Biochemist: The target is a DUF2190 domain-containing protein from Caulobacter.

Target sequence: MTIYSEARAAAIRLLAPVGSNPDAAGQVATLTYQPAGVYDPTTGGVTSPAPVVQTISGVEKAIKVDRVNGTTILAGDSEFVMSPVTTSGADVQLPDDLPLQATLELADGTVKAVVGPLQPKRPAGLLISATLQLRGAS

Starting binder: DDYAEEFREVADELDDEEMAEYVEELLEENGYPLDAEVILIFEADDGTIVIMVISEGKLFLVTIDPDDNLDLTPLSDDEDD

Computed backbone of the complex, before any changes:
Amino acid sequence: MTIYSEARAAAIRLLAPVGSNPDAAGQVATLTYQPAGVYDPTTGGVTSPAPVVQTISGVEKAIKVDRVNGTTILAGDSEFVMSPVTTSGADVQLPDDLPLQATLELADGTVKAVVGPLQPKRPAGLLISATLQLRGAS
Amino acid sequence: DDYAEEFREVADELDDEEMAEYVEELLEENGYPLDAEVILIFEADDGTIVIMVISEGKLFLVTIDPDDNLDLTPLSDDEDD
């Protein structure tokens, strides 16, 4: 047991859906992304797997206007600080690179694109949390 | 006095080391002179700012409620020392 494993357990408890425990502050959201195609050496072709759909939880925060740079951070962007586990308690599956077409459906039904690189907090190789940058449809 | 609002104003401008120094200063001003490694920051629905820190191999939760009460709560078990 390391201090980072204790930090992960605490992050899971705090970022769990509101109401699931006395300390939980998170909101449920649905992360969807398309995994990379799979090369089939028998046929020489690429097979597209089904989209990965995961129910996660976390807290959204608006990005302040003074961080807006017109390229990587646009007006109206937000951040979602997510638990390292799904609402069922399984480790969240995150792609090596965030693929195009990744989306997050928030608790109110709003769907936002996930943009930019993932921002994991992974001390000693242990995922404590990750931050997703979100962009609304224009 | 305005800890929550000031925190929100500076949080997006600070890198990890600057954030740790800022949190250490807040803790010291409130009677908790701890070194801090900041692990997690978010704002709960009620406006409470939640900051998880590691100090000297121990885990703590720093909260700043909407009335600017700053509190420190140990999260890791200590053996009886």
């Amino acid at each position: 047991m390391t201090i980072y494993s204790e930090a992960r357990a605490a992050a899971i408890r705090l970022l769990a859906p509101v109401g699931s425990n006395p300390d939980a502050a998170g909101q449920v959201a649905t992360l969807t992304y398309q995994p990379a195609g799979v090369y089939d050496p028998t046929t020489g072709g690429v097979t597209s797997p089904a989209p990965v759909v995961q129910t996660i939880s976390g807290v959204e925060k608006a990005i302040k206007v003074d961080r807006v740079n017109g390229t990587t951070i646009l007006a109206g962007d937000s951040e979602f600080v997510m638990s390292p586990v799904t609402t069922s308690g399984a480790d969240v599956q995150l792609p090596d690179d965030l693929p195009l077409q990744a989306t997050l459906e928030l608790a109110d039904g709003t769907v936002k694109a996930v943009v930019g690189p993932l921002q994991p907090k992974r001390p000693a190789g242990l995922l404590i949390s990750a931050t997703l940058q979100l962009r609304g449809a224009s | 006095d305005d800890y929550a609002e000031e925190f929100r104003e500076v949080a997006d401008e600070l890198d990890d080391e600057e954030m740790a120094e800022y949190v250490e200063e807040l803790l010291e001003e409130n009677g908790y002179p701890l070194d801090a490694e900041v692990i997690l920051i978010f704002e709960a629905d009620d406006g409470t700012i939640v900051i998880m820190v590691i100090s000297e191999g121990k885990l703590f939760l720093v909260t700043i409620d909407p009335d600017d009460n700053l509190d420190l709560t140990p999260l890791s078990d200590d053996e009886d020392d």

Structural biologist: Every structure and binding outcome here comes from computation, not experiment.

Biochemist: What do I39M and L61F do to the starting binder?

Structural biologist: Predicted binding is reduced. In the binder's first strand, M39 keeps isoleucine's contact with target I128 and adds Y4, A7 and K121. In the third, F61 adds target A10 to L14. Binder D12, however, loses its salt bridge to target R67. More contacts need not mean a better fit.

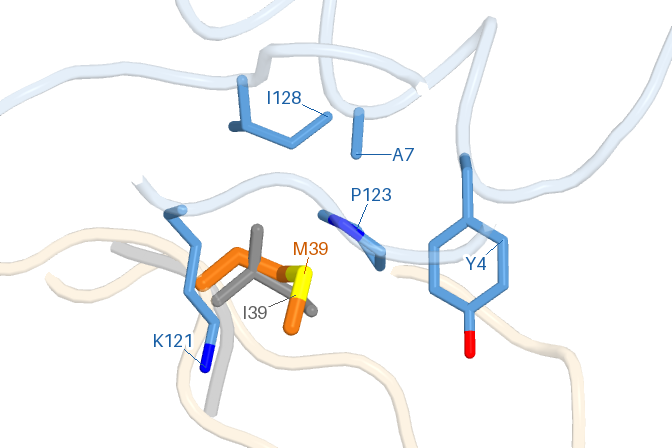
I39M near target Y4, A7, K121 and I128, with the old side chain gray, the new one orange and target residues blue. Dashes in these pictures mark polar contacts in a single prediction; a bond that most other predictions lack is treated as absent in the text.

Biochemist: What about D12N, L40A and F42L?

Structural biologist: Predicted binding is greatly reduced, and the complex cannot be modelled reliably. In the starting design, helical D12 pairs with target K61 and R67, while first-strand L40 and F42 cover a hydrophobic patch including target A11, L14, L15 and V59. Losing both charge and nonpolar bulk could explain it.

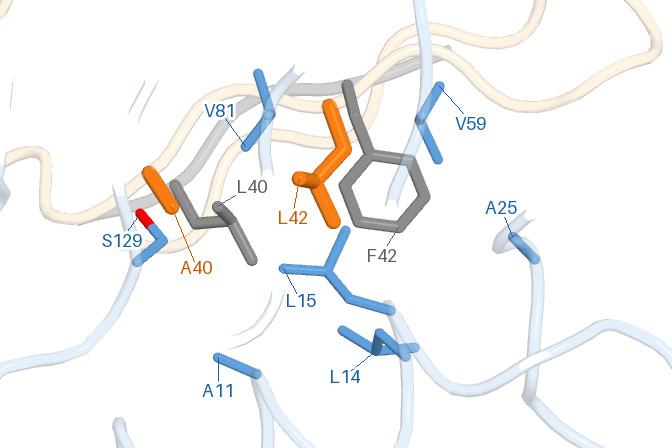
F42L and L40A near target A11, L14, L15 and V59.

Biochemist: And L14M, I39L and L40A in the binder?

Structural biologist: This mutant has sharply reduced predicted binding. Binder loop position 14 has no stable target contact either way. L39 trades packing against target I128 for a backbone hydrogen bond with S129. A40 only grazes S129, giving up leucine's contacts with target A11 and L15, probably because a methyl group cannot reach them.

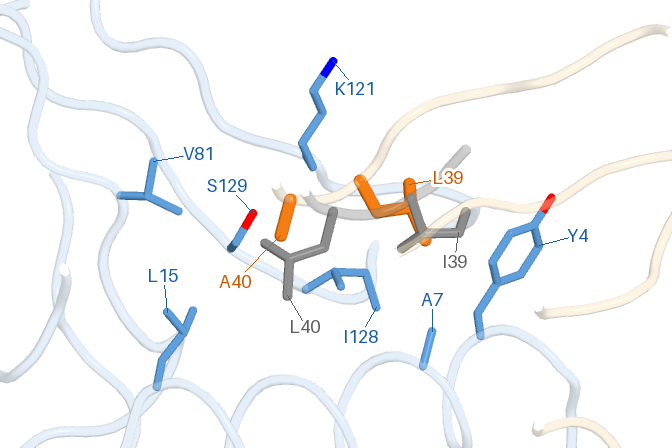
I39L and L40A near target L15, I128 and S129.

Biochemist: How do L40R and L59S fare?

Structural biologist: Predicted binding is greatly reduced, with no dependable docked structure. Arginine would bring a charge against nonpolar target A11 and L15, while serine shortens the third-strand leucine that rests on target E6 and A7. Either could be responsible.

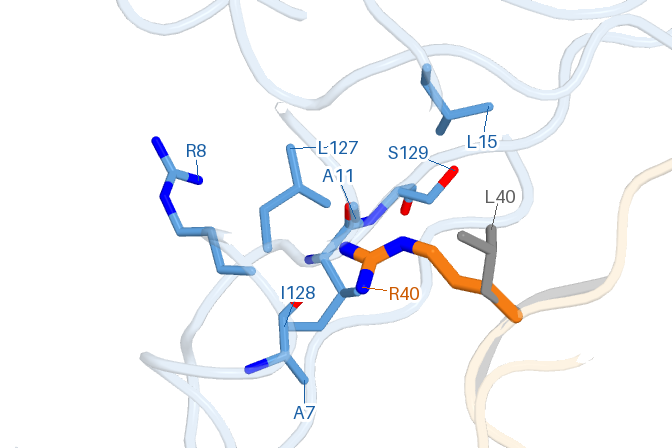
L40R, overlaid on the starting pose, near target A11 and L15.

Biochemist: What happens with F42V and L75W?

Structural biologist: They give reduced predicted binding. F42 spans target L14, L15, A25 and V59, but valine reaches only V59. Loop residue W75 lies against target A10, R13, L14 and D23, where leucine only brushes A10 and R13, and binder L61 loses target L14. The new ring apparently does not make up for these losses.

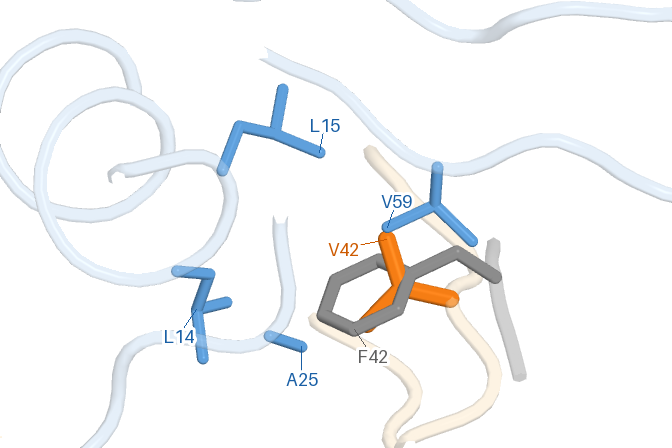
F42V near target L14, L15, A25 and V59.

Biochemist: What of E9H, F42N and S76Q?

Structural biologist: Predicted binding is much reduced, and the binder's placement is uncertain. Helical E9 and loop residue S76 only skim target K64 and E6, respectively. I therefore suspect F42N, which offers a polar amide to a hydrophobic patch, though it is not isolated here.

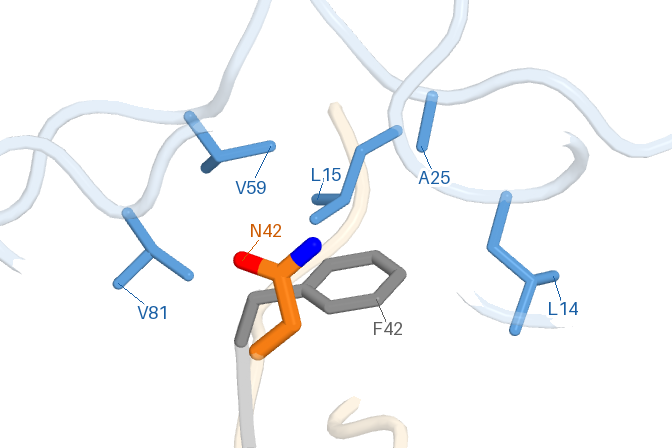
F42N, overlaid on the starting pose, near target L14, L15, A25 and V59.

Biochemist: And R8W with M52Y?

Structural biologist: The pair greatly reduces predicted binding and yields no trustworthy complex. Helical R8 ordinarily makes a backbone hydrogen bond with target K64. M52, in the second strand, lies against target A7, A10 and A11, where a rigid tyrosine may be too bulky, although the tryptophan could also be at fault.

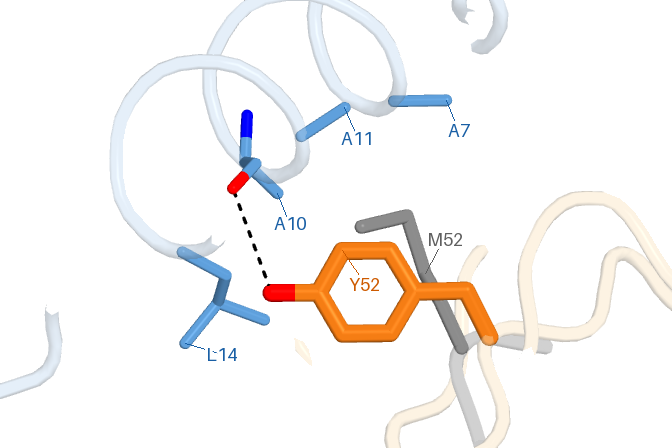
M52Y near target A7, A10, A11 and L14.

Biochemist: How about binder A11Y and D45P?

Structural biologist: Predicted binding is improved, making this mutant the current lead. Helical Y11 lightly touches target K61, which alanine does not reach. Loop residue P45 gives up aspartate's hydrogen bond to target Q27 and grazes A25. Elsewhere, binder E43 gains packing and a salt bridge with target K61, and E13 settles against target R67. The benefit may be indirect, perhaps from proline stiffening the loop.

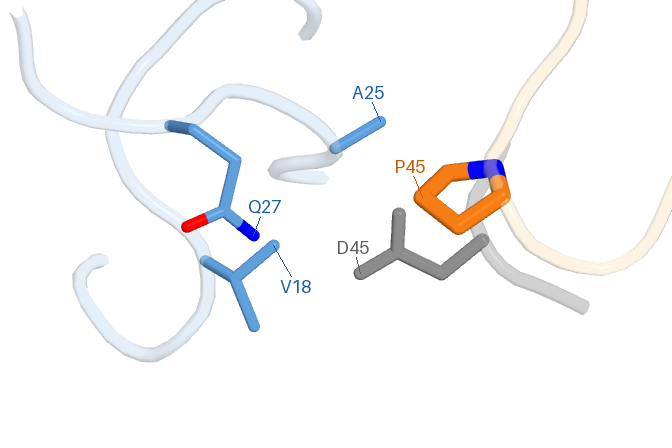
D45P near target V18, A25 and Q27.

Biochemist: What do D12N and I54M do to the current lead?

Structural biologist: Predicted binding is reduced. N12 contacts target K61 and K64 and hydrogen-bonds to the backbone of A62, but a neutral amide cannot keep the K61 salt bridge. Second-strand M54 retains target I3 and Y4, yet binder E37 loses its hydrogen bond and packing with Y4. Binder R8's bond to target K64 also goes.

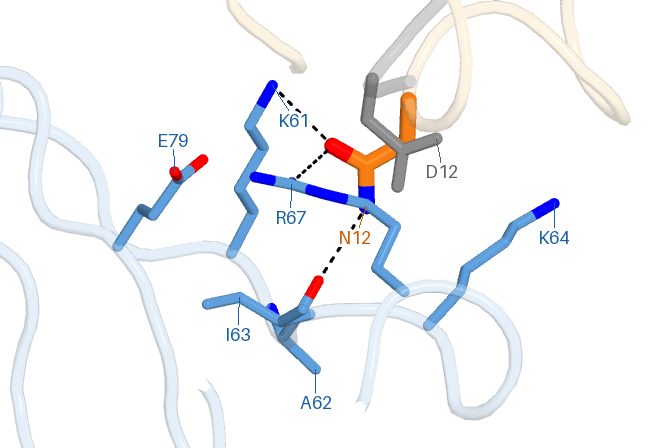
D12N near target K61, A62, K64 and R67.

Biochemist: Suppose D12N comes with E13S and I41A?

Structural biologist: That gives reduced predicted binding. Helical S13 replaces an unfavorable like-charge approach to target D66 with a hydrogen bond, but leaves R67. First-strand position 41 stays marginal, near target V81. N12 loses the bridge to target K61, and binder E43 stops packing there, which may outweigh the relief.

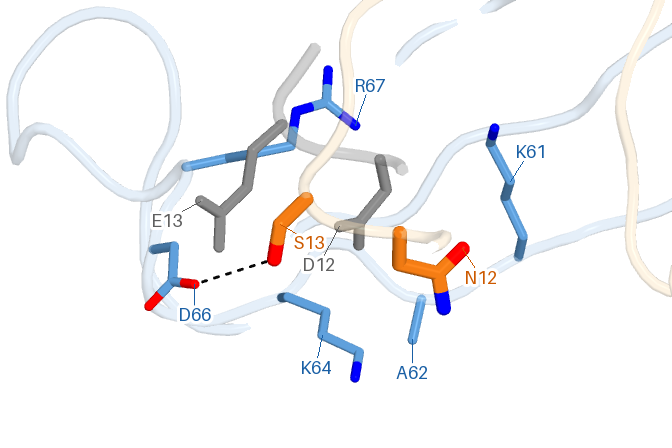
D12N and E13S near target K61, K64, D66 and R67.

Biochemist: And binder D12N with L14M?

Structural biologist: Predicted binding is reduced here too. M14 makes no lasting target contact, while N12 exchanges the salt bridge for packing on target K61 and a backbone hydrogen bond with R67. Binder E37 also loses its packing against target Y4. The missing charge is a plausible cause.

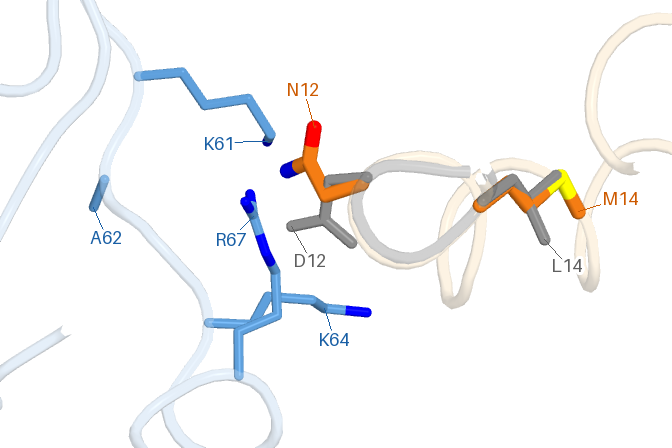
D12N and L14M, with target K61, A62, K64 and R67.

Biochemist: What about just D12N and I41A?

Structural biologist: The result is reduced predicted binding. A41 only skims target K61 and V81, and N12 retains only target K64. Both binder positions 12 and 43 lose their salt bridges to target K61, suggesting that this lysine favors acidic partners.

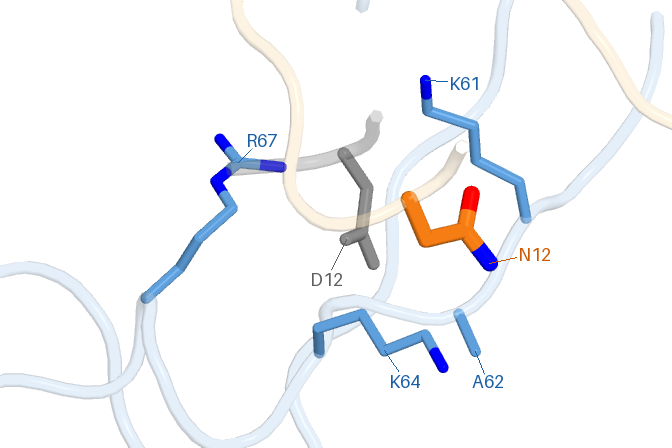
D12N near target K61, A62, K64 and R67.

Biochemist: How do E13S, D15N and M52L fare?

Structural biologist: Predicted binding is improved, and this mutant becomes the current lead. S13 keeps contact with target R67 without facing D66 with a like charge. Loop position 15 still has no stable target contact. L52 shifts from target A7 to L14 while keeping A10 and A11, and binder V50 also gains target L14. Less repulsion and better hydrophobic coverage may both help, despite binder R8 and E9 losing backbone hydrogen bonds with target K64.

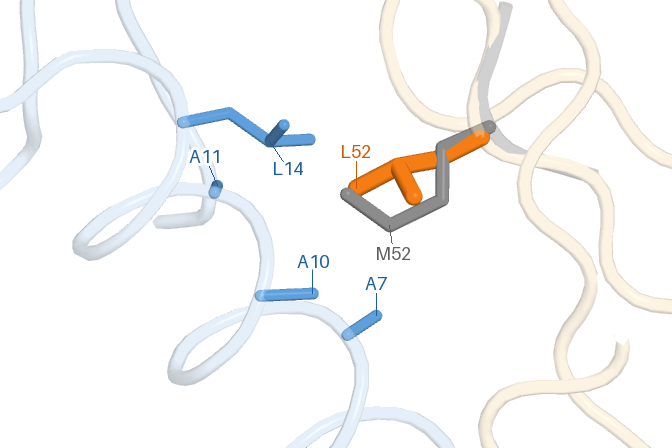
M52L near target A7, A10, A11 and L14.

Biochemist: What happens when the current lead takes L14M and I54M?

Structural biologist: Predicted binding is reduced. Binder position 14 still contributes no steady contact, and M54 touches target I3 and Y4 as isoleucine does. However, binder E37 and I39 both lose Y4. Branched isoleucine may organize this corner better than flexible methionine.

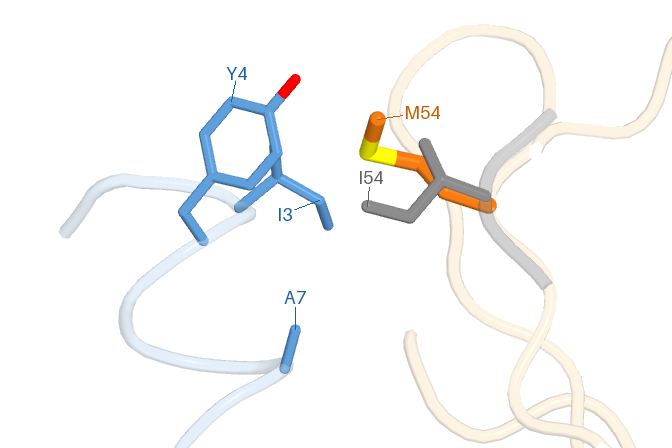
I54M near target I3, Y4 and A7.

Biochemist: And binder L14M and I54M with D77S?

Structural biologist: Again, predicted binding is reduced. Loop position 77 has no persistent target contact as either residue. The same contacts with target Y4 disappear, and although binder L52 picks up target A7, that apparently does not compensate.

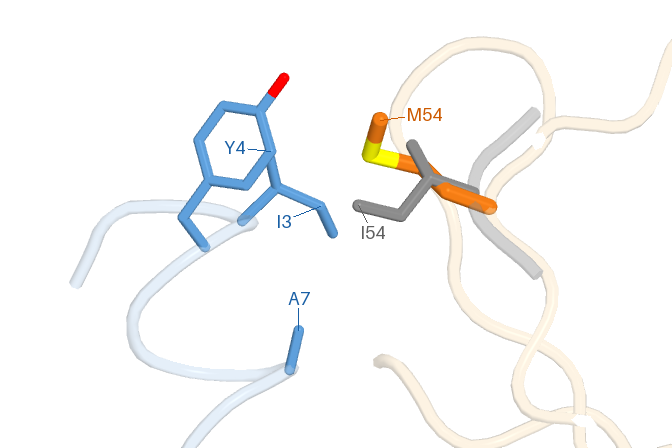
I54M with target I3, Y4 and A7.

Biochemist: What about D12N, L40A and I54M?

Structural biologist: Predicted binding is greatly reduced, with no credible docking arrangement. The replacements remove the charge facing target K61, shrink the leucine covering target A11 and L15, and alter the partner of target I3 and Y4. D12N with I54M is less damaging in an earlier lead, which points toward L40A.

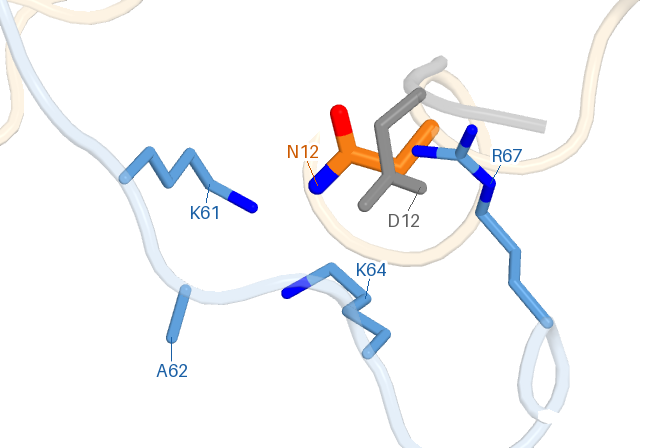
D12N, overlaid on the current lead's pose, near target K61, K64 and R67.

Biochemist: And D12N, F42L and D77S?

Structural biologist: This mutant shows reduced predicted binding. L42 keeps target L15 and V59 but loses the ring's contacts with L14, A25 and V81. N12 keeps target K64 but loses K61 and R67, and S77 makes no steady contact. Binder P45 gains target V18 and A25, seemingly too little to compensate.

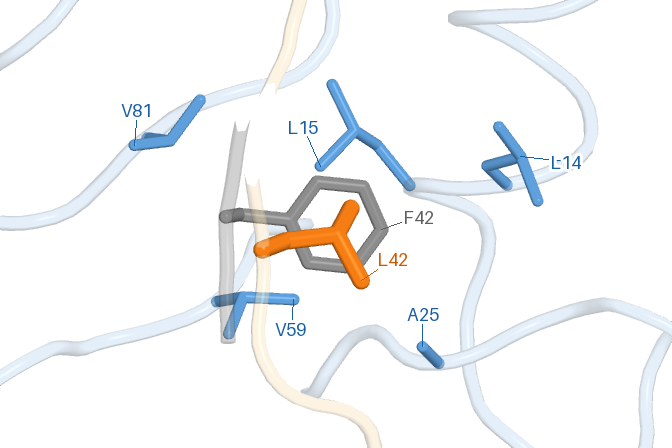
F42L near target L14, L15, A25, V59 and V81.

Biochemist: Which design comes out best overall?

Structural biologist: The one carrying A11Y, E13S, D15N, D45P and M52L. Its predicted binding is greatly improved over the start, with a confidently modelled interface.

Final binder: DDYAEEFREVYDSLNDEEMAEYVEELLEENGYPLDAEVILIFEAPDGTIVILVISEGKLFLVTIDPDDNLDLTPLSDDEDD

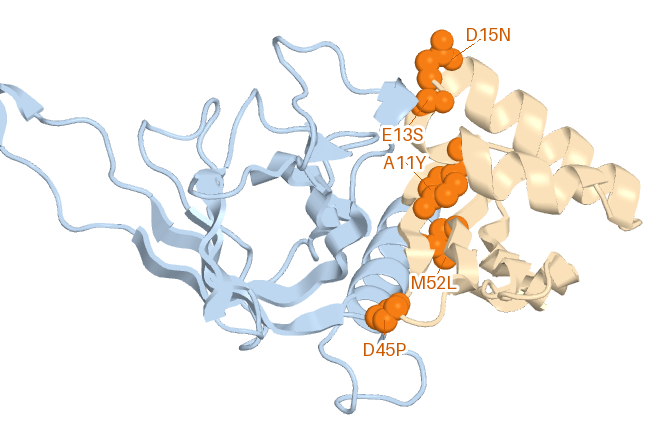
The final complex, with the target pale blue, the binder pale orange and side chains that differ from the start as orange spheres.

Biochemist: So what does this target want from a binder?

Structural biologist: The predictions favor a hydrophobic sheet against the target's helical face. Binder L40 covers target A11 and L15, and aromatic F42 spans target L14, L15, A25, V59 and V81. Aliphatic binder residues V50, L52, L59 and L61 cover the stretch from target I3 to L14. Binder E37, I39 and I54 surround target Y4, while V38 makes a backbone hydrogen bond with target K121.

Around target K61, they favor acidic binder D12 and E43, with Y11 alongside, and a small neutral residue at binder position 13, near target D66 and R67. Proline suits the binder's loop at 45.

They disfavor small or polar residues at binder positions 40 and 42, asparagine at 12, methionine at 54 and possibly a bulky ring at 52. Because every mutant combines replacements, these individual preferences remain inferences.